Substitutions in a nanobody against a Microbacterium monooxygenase

The target is antibiotic biosynthesis monooxygenase from Microbacterium.

Target sequence: MAGGTPGGPALQHPSGFRPAHERGETMTHVAIVEFRIRPERLEEARGLFARMLETSRAYTGCERLDWLVDRDDPASWTLYEEWSSWEAEQAYRDFRAGAGAVPEMGPLLAGPPRLVRLDPIGTEAS

Starting nanobody, numbered sequentially along the chain: QVQLVESGGGLVQVGGSLRLSCVVSGSEFSGGEAGWYRQAPGKRREMVADISTRGSTEYAGSVKGRFTISRDNAKKTSYLQMNNVKPEDTGVYYCRLSSIANYWGQGTQVTVSS

Here is the predicted structure of the unmutated complex.
Amino acid sequence: MAGGTPGGPALQHPSGFRPAHERGETMTHVAIVEFRIRPERLEEARGLFARMLETSRAYTGCERLDWLVDRDDPASWTLYEEWSSWEAEQAYRDFRAGAGAVPEMGPLLAGPPRLVRLDPIGTEAS
Amino acid sequence: QVQLVESGGGLVQVGGSLRLSCVVSGSEFSGGEAGWYRQAPGKRREMVADISTRGSTEYAGSVKGRFTISRDNAKKTSYLQMNNVKPEDTGVYYCRLSSIANYWGQGTQVTVSS
């Protein structure tokens, strides 16, 4: 994990953009997960996610998990997640590949989920 | 189910080149980070290269400038181009997909002959 993504230049490919954590500030470990639900399966998906997310919210290192829906598209769901560390977030993803797998999820999706890990952009108010 | 199948490993001479491929079956490839790790006998598995969903790349210091990771989302495939290989590159190479869950391939052997 610590060696998996050492300060990469590719995020900064020719633009030079630098995330806030490279400036020595305390970091929030944010992940966004976007799901597209098959519209005809929304009720089933709502039940499955409600159950799955109980475990997610209780998982070691999960500090916040918001389950959000697009105001204009009831089948477009977003999870906003905050983790205490990237190690905790990765342990959670390992759990979901094994003991915590949710095989019922795939048939409910209209396409692949998208996961993005985000760094805060620093502010002047430090 | 998500499955990762590596190919392209084998025997390569010092200073030579080899290209590894990882084909992902399942719907999660384009939504996840793809990576390559390696493990030499008696050592822990280490990151070699990683490529984000948007194409940003990271490399271990020991391979920087010699190896290149790339991805083809249409083919659900990631690639590791290994150039100017050295004896210390010998090991089992594993591909990884990190999306809502972390998935690993079974590994492919790379042996650099001195």

All structures and effects on binding here are computed predictions, and none has been tested by experiment.

1. The G55N, A101L mutant versus the starting design, our first reference: the mutant is predicted to bind far more weakly. Binder A101, in the CDR3 loop, rests against the target's helical R96 and A97, while G55 in CDR2 has no lasting contact. The mutant cannot be placed reliably. Leucine may be too bulky beside the helix, though its effect cannot be separated from that of G55N.

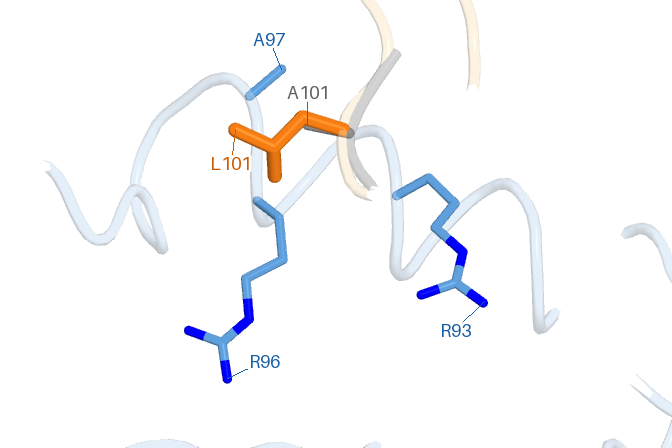
A101L laid onto the reference pose near target R93, R96 and A97, with the old side chain gray, the new one orange and target residues blue. Here and below, any dashes link polar atoms that lie close in one sampled model; the discussion ignores those that don't recur across predictions.

2. Assuming the binder acquires S30G and G55R, the complex is expected to be about as stable as before, so the reference stays. Binder S30 in CDR1 only grazes target P112, and glycine gives that up. Position 55 remains unengaged as arginine. Binder R54 no longer sits near the similarly charged target R114, with no evident net benefit.

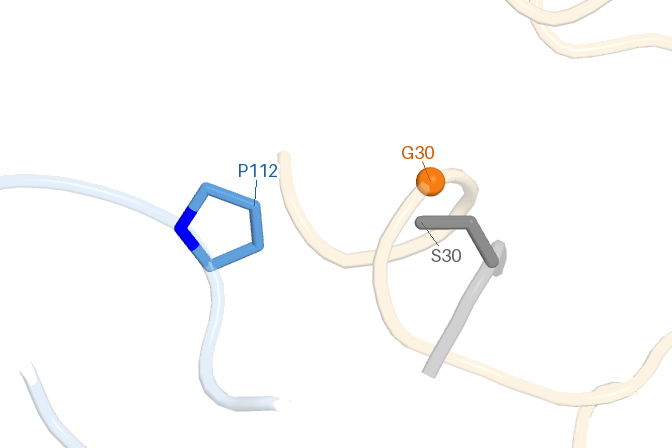
S30G beside target P112.

3. When G31T and S98N are introduced into the reference, predicted binding is weakened. Binder G31 makes a backbone-to-backbone hydrogen bond with target L115. In the shifted pose, T31 instead bonds to the backbone of target P113 and leans on P112. In CDR3, N98 keeps serine's hydrogen bond to target R117 and adds one to Q90. The new contacts may not repay the lost backbone pairing.

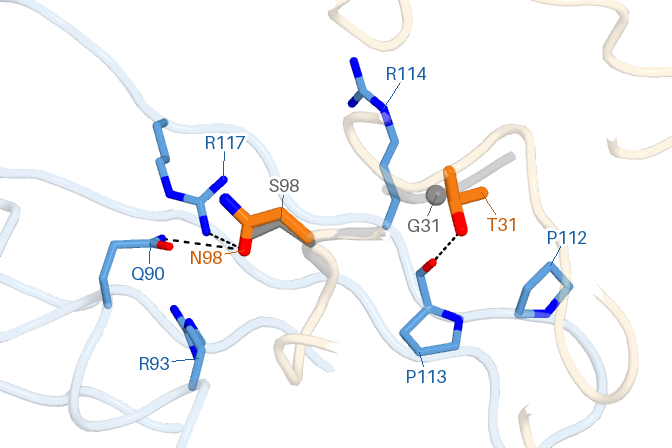
G31T and S98N with target Q90, P112, P113 and R117.

4. With R54Q and R96S in place, the binder is predicted to hold the target far more loosely. No dependable pose emerges. R54Q removes a positive CDR2 charge near target R114, which looks helpful in principle, but R96S removes the CDR3 side chain that hydrogen-bonds to target Q90. Serine is plausibly too short to take over that bond.

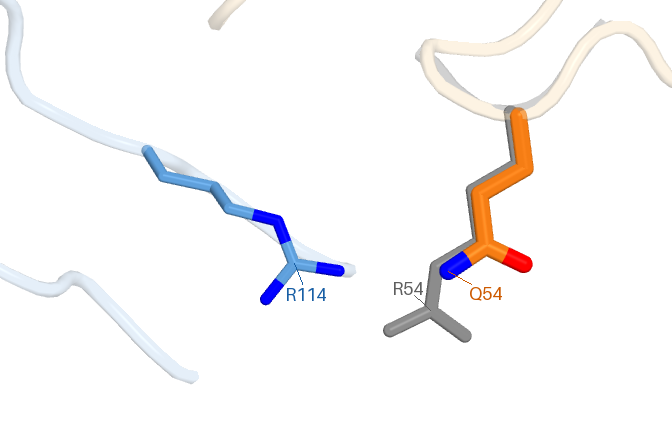
R54Q laid onto the reference pose beside target R114.

5. Against the target, the S56L, E58D mutant is predicted to perform on par with the reference, and it is not kept. Neither CDR2 position makes a consistent contact before or after. The pose does move, bringing binder I100 against target M105 and breaking the backbone bond between binder G31 and target L115. These changes may offset each other.

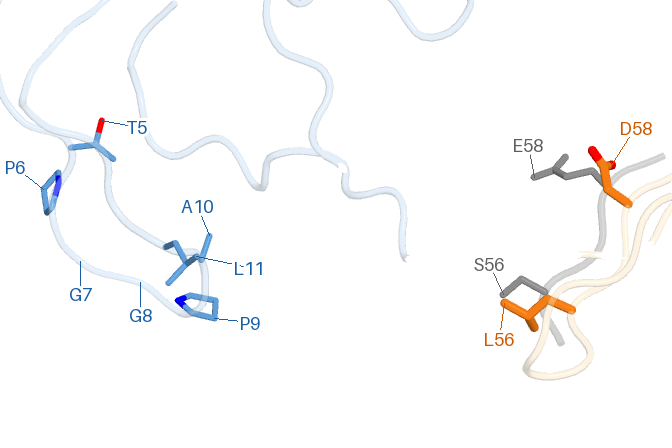
S56L and E58D with target residues T5 through L11.

6. Next, A101S with N102I versus the reference: computed binding is much weaker. Binder N102 in CDR3 hydrogen-bonds to target Q90 and D94, pairs its backbone with that of R93, and nestles against R93 and D94. Isoleucine's side chain cannot form hydrogen bonds, and serine adds polarity where A101 meets the same helix. Either could explain why the mutant has no convincing pose.

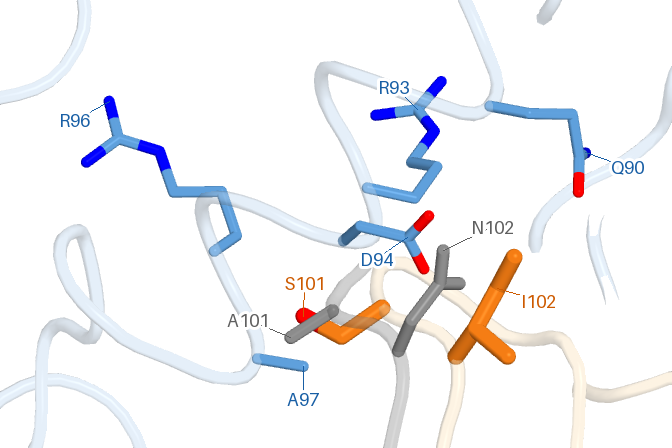
A101S and N102I with target Q90, R93, D94, R96 and A97.

7. If the binder acquires E58R and N102T, the modeled complex is far less stable, and its arrangement is uncertain. Binder E58 has no regular partner, so suspicion falls on position 102. Threonine is polar, but its short, branched side chain probably cannot reproduce asparagine's bonds to target Q90 and D94.

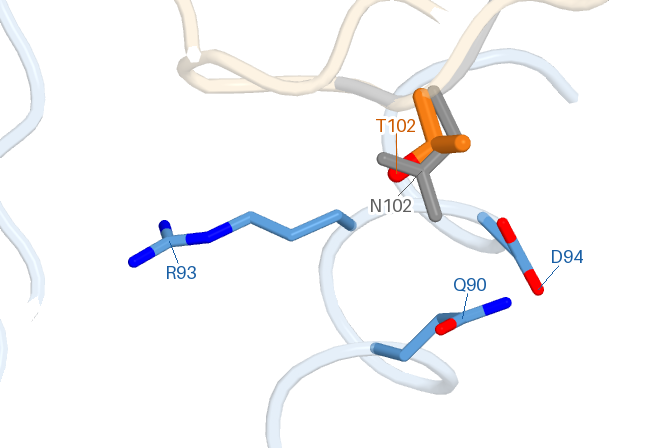
N102T with target Q90, R93 and D94.

8. When E28Y and E58Y enter the reference, predicted binding improves. Binder E28 in CDR1 only brushes target P112 and P113, whereas Y28 settles onto P113, and aromatic rings generally pack well against proline. Y58 just reaches target G16, which suggests the smaller contribution, although neither substitution is tested alone. The pose also shifts, placing binder R96 near the positive target R117. This mutant becomes the reference.

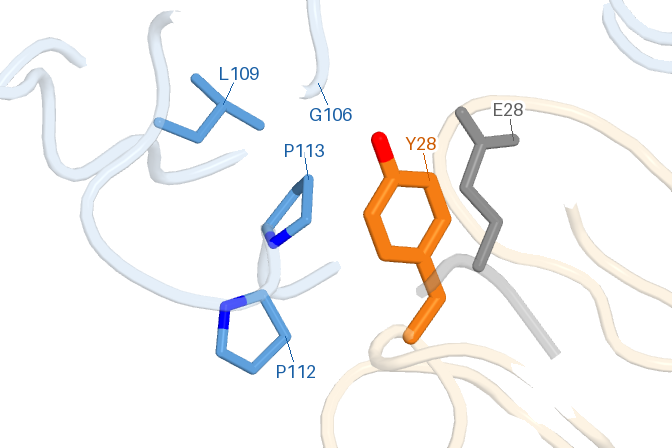
E28Y with target G106, L109, P112 and P113.

9. Once S30N and S98D are made, the binder is expected to bind far more loosely. Binder S30 has only a marginal contact with target P112, but S98 hydrogen-bonds to target R117. Aspartate might seem a natural partner for that arginine, yet no reliable pose results. The cost of burying a charge is one possible reason.

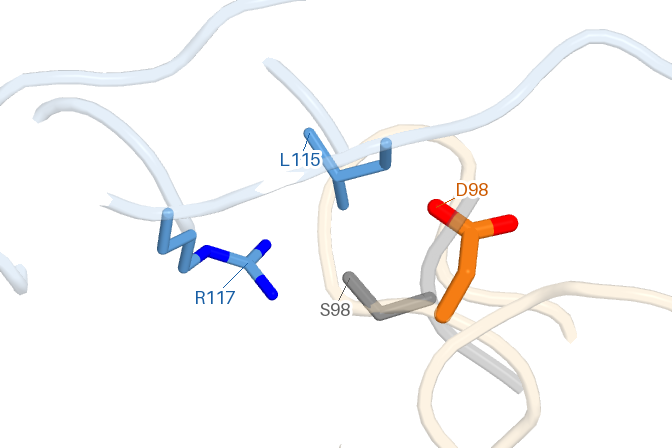
S98D laid onto the reference pose near target L115 and R117.

10. Against the target, the E33D, N102T mutant is computed to perform far worse than the reference, with no trustworthy placement. Binder E33 in CDR1 lies against target R117 and forms a salt bridge with it. Aspartate keeps the charge but has one carbon less reach. Since N102T also appears in mutant 7, it could account for the loss without any harm from E33D.

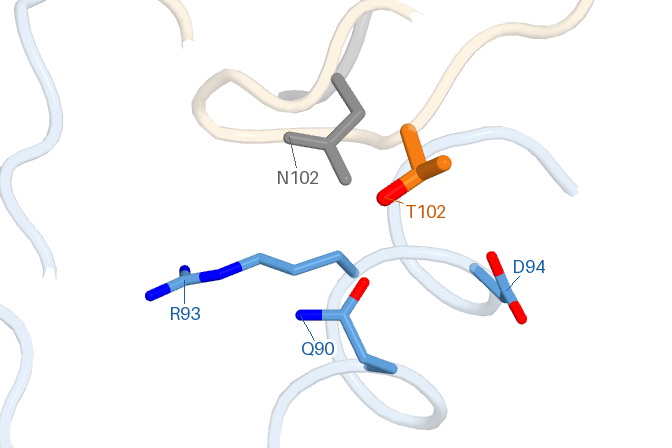
N102T beside target Q90, R93 and D94.

11. So, S98R with A101D versus the reference: the mutant is predicted to bind much more weakly. Its pose is unresolved, but the old contacts suggest two problems. Arginine puts a large positive group where binder S98 bonds to target R117, and aspartate puts a charge where the small methyl of A101 fits against target R96 and A97.

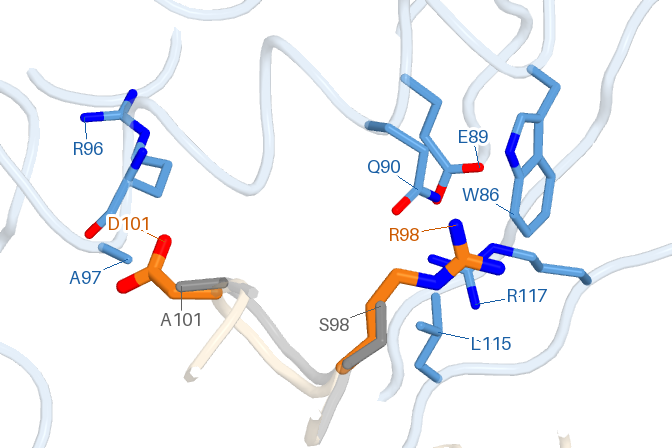
S98R and A101D laid onto the reference pose near target E89, Q90, R96, A97, L115 and R117.

12. Assuming the binder takes on R54Y and N102R, the complex is expected to be far less stable. Tyrosine removes the like-charge pairing with target R114, but a long arginine replaces the compact amide that bonds to target Q90 and D94. No clear pose is found, as with the earlier replacements of N102, each of which also carries a second substitution.

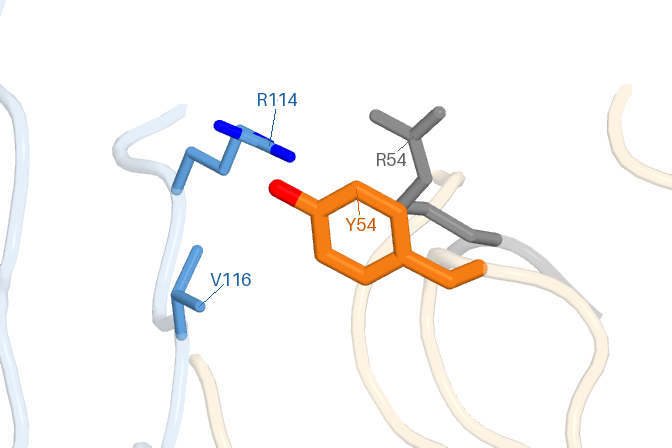
R54Y laid onto the reference pose near target R114 and V116.

13. When T53N and S98T are introduced, modeled binding is improved. Binder T53 in CDR2 hardly meets target R114 and L115, while N53 hydrogen-bonds to the L115 backbone. T98 trades serine's bond to target R117 for packing on L115, plausibly through its extra methyl. As the pose adjusts, binder Y28 reaches target L109, the S99 backbone bonds to target R93, and I100 exchanges target P113 for M52. Both substitutions carry forward into the reference.

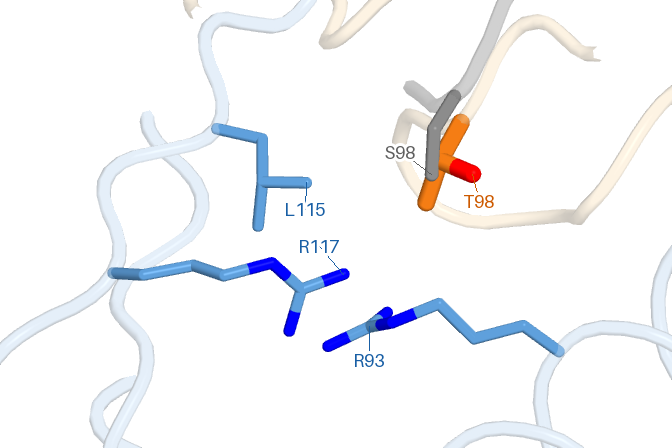
S98T with target R93, L115 and R117.

14. Once N53I and I100V are made, the binder is predicted to bind more tightly. I53 gives up the hydrogen bond to target L115 and lies against R114, whose long side chain offers some nonpolar surface. The smaller V100 keeps target F35 and touches P113 instead of M52. Binder R96 is no longer close to target R117, perhaps easing repulsion, while Y103 leaves target A97. This mutant is the new reference.

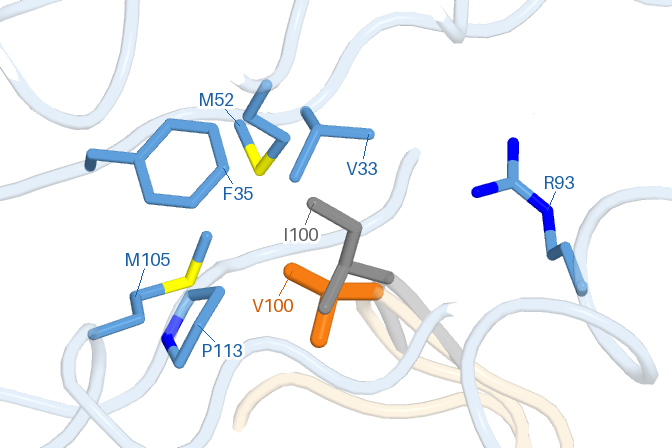
I100V with target V33, F35, M52, M105 and P113.

15. Against the target, the S27H, I53Q mutant is predicted to fare worse than the reference. Position 27 in CDR1 still skims target P112, and Q53 still rests on target R114. The shifted pose even adds a backbone hydrogen bond from binder V100 to target R93 and returns Y103 to target A97. The contacts do not explain the decline.

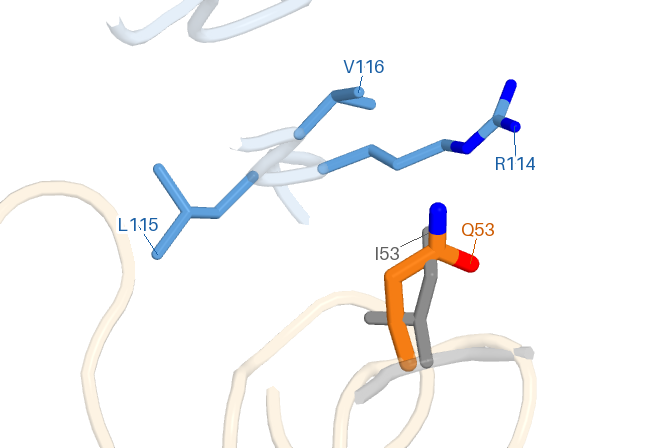
I53Q with target R114, L115 and V116, the old binder laid onto the new pose.

16. Now Y28E with Y58E versus the reference: predicted binding is far weaker. Restoring the original glutamates replaces the packing of binder Y28 on target L109 and P113 with a contact to P112, while position 58 has no stable partner either way. Binder E33 also stops packing on target R117, and binder R96 approaches that arginine again. This supports, without isolating, a role for the ring at 28.

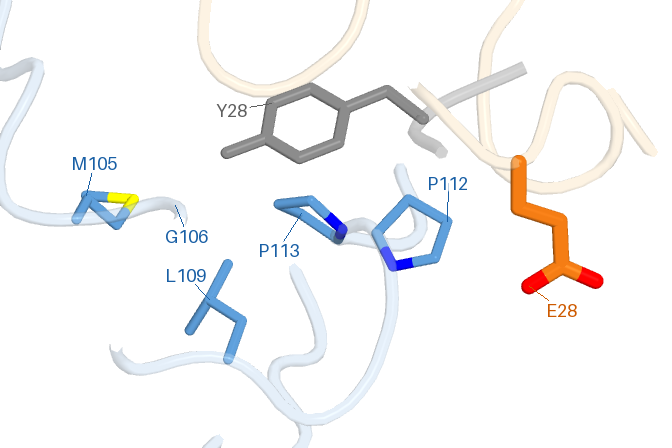
Y28E with target M105, G106, L109, P112 and P113.

17. If the binder gains I53D and Y59R, the complex is expected to be less stable. D53 keeps the packing on target R114 and adds a salt bridge, while R59 in CDR2 makes a faint new contact with target E22. However, the pose moves, binder Y28 swaps target L109 for P112, and binder R96 nears target R117. These changes may outweigh both the salt bridge and a new contact between binder S99 and target P113.

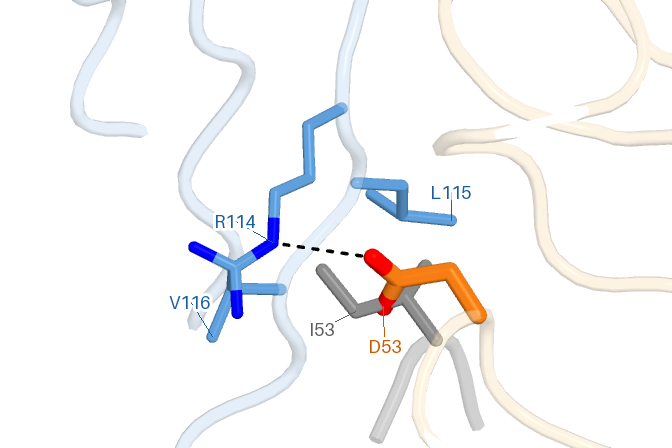
I53D with target R114, L115 and V116.

18. When S27I and E33K are put into the reference, computed binding is greatly weakened, and no credible pose remains. Binder S27 scarcely meets target P112, whereas E33 lies against target L115 and R117 and forms a salt bridge with the latter. Lysine would turn that attraction into repulsion, making it the likelier cause.

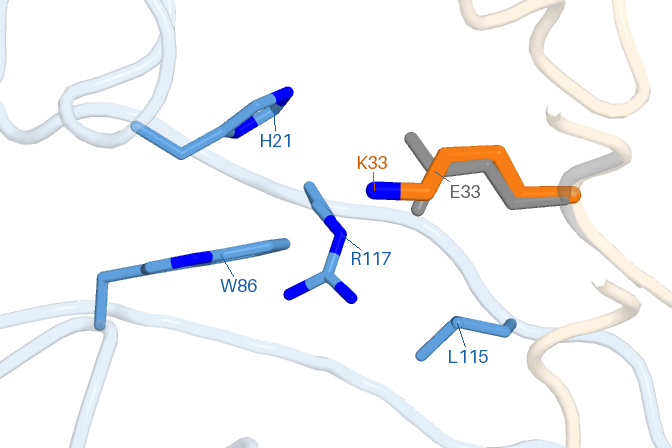
E33K laid onto the reference pose near target H21, W86, L115 and R117.

19. With S27Y and T98F in place, the binder is predicted to hold the target much more loosely. Y27 reaches target G106, and F98 touches target E89, R93 and R117 as well as threonine's partner, L115. But the pose shifts: binder Y28 leaves target L109, E33 loses its packing on target R117, and S99 loses its backbone bond to target R93. The bulky phenylalanine may gain its contacts by displacing others.

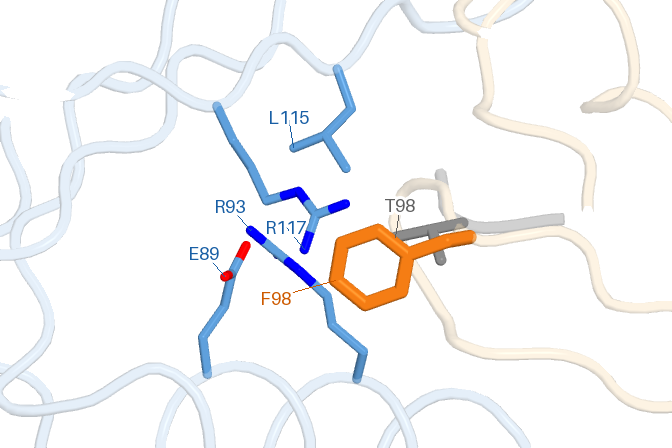
T98F with target E89, R93, L115 and R117.

The best design overall is mutant 14, which is predicted to bind far better than the start and has a confidently modeled interface. Relative to the starting nanobody, it carries E28Y, T53I, E58Y, S98T and I100V.

Final sequence: QVQLVESGGGLVQVGGSLRLSCVVSGSYFSGGEAGWYRQAPGKRREMVADISIRGSTYYAGSVKGRFTISRDNAKKTSYLQMNNVKPEDTGVYYCRLTSVANYWGQGTQVTVSS

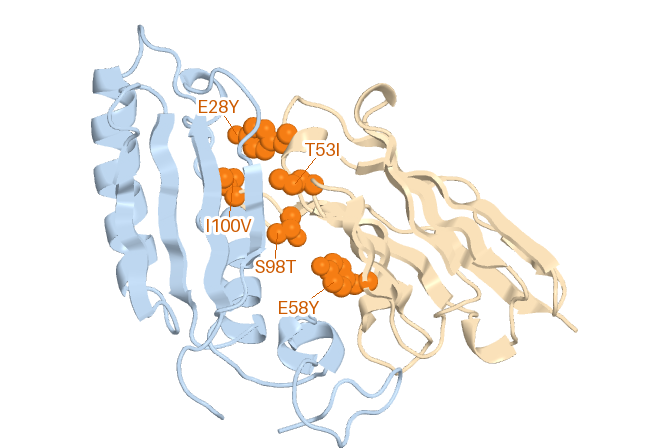
The whole final complex, with the target pale blue, the binder pale orange and side chains that differ from the start as orange spheres.

The predictions favor a binder whose CDR3 fits closely along the target helix from Q90 to A97. Binder N102 and R96 supply hydrogen bonds there, helped by the S99 backbone, and a small A101 packs alongside. A compact, uncharged threonine at 98 suits target L115, and a modest hydrophobic residue such as valine at 100 suits target F35 and P113.

Along the target's 109–117 loop and strand, they favor an aromatic residue at binder position 28, glycine at 31 for backbone pairing, glutamate at 33 opposite target R117, and a nonpolar isoleucine at 53 against target R114. Binder Y58 comes along without a clear contact role.

Because the substitutions come in pairs, these individual preferences are inferences. With that limit, the predictions argue against replacing binder N102 or R96, reversing the charge at 33, putting bulk or charge at 98 or 101, and adding contacts at the expense of those already holding the interface together.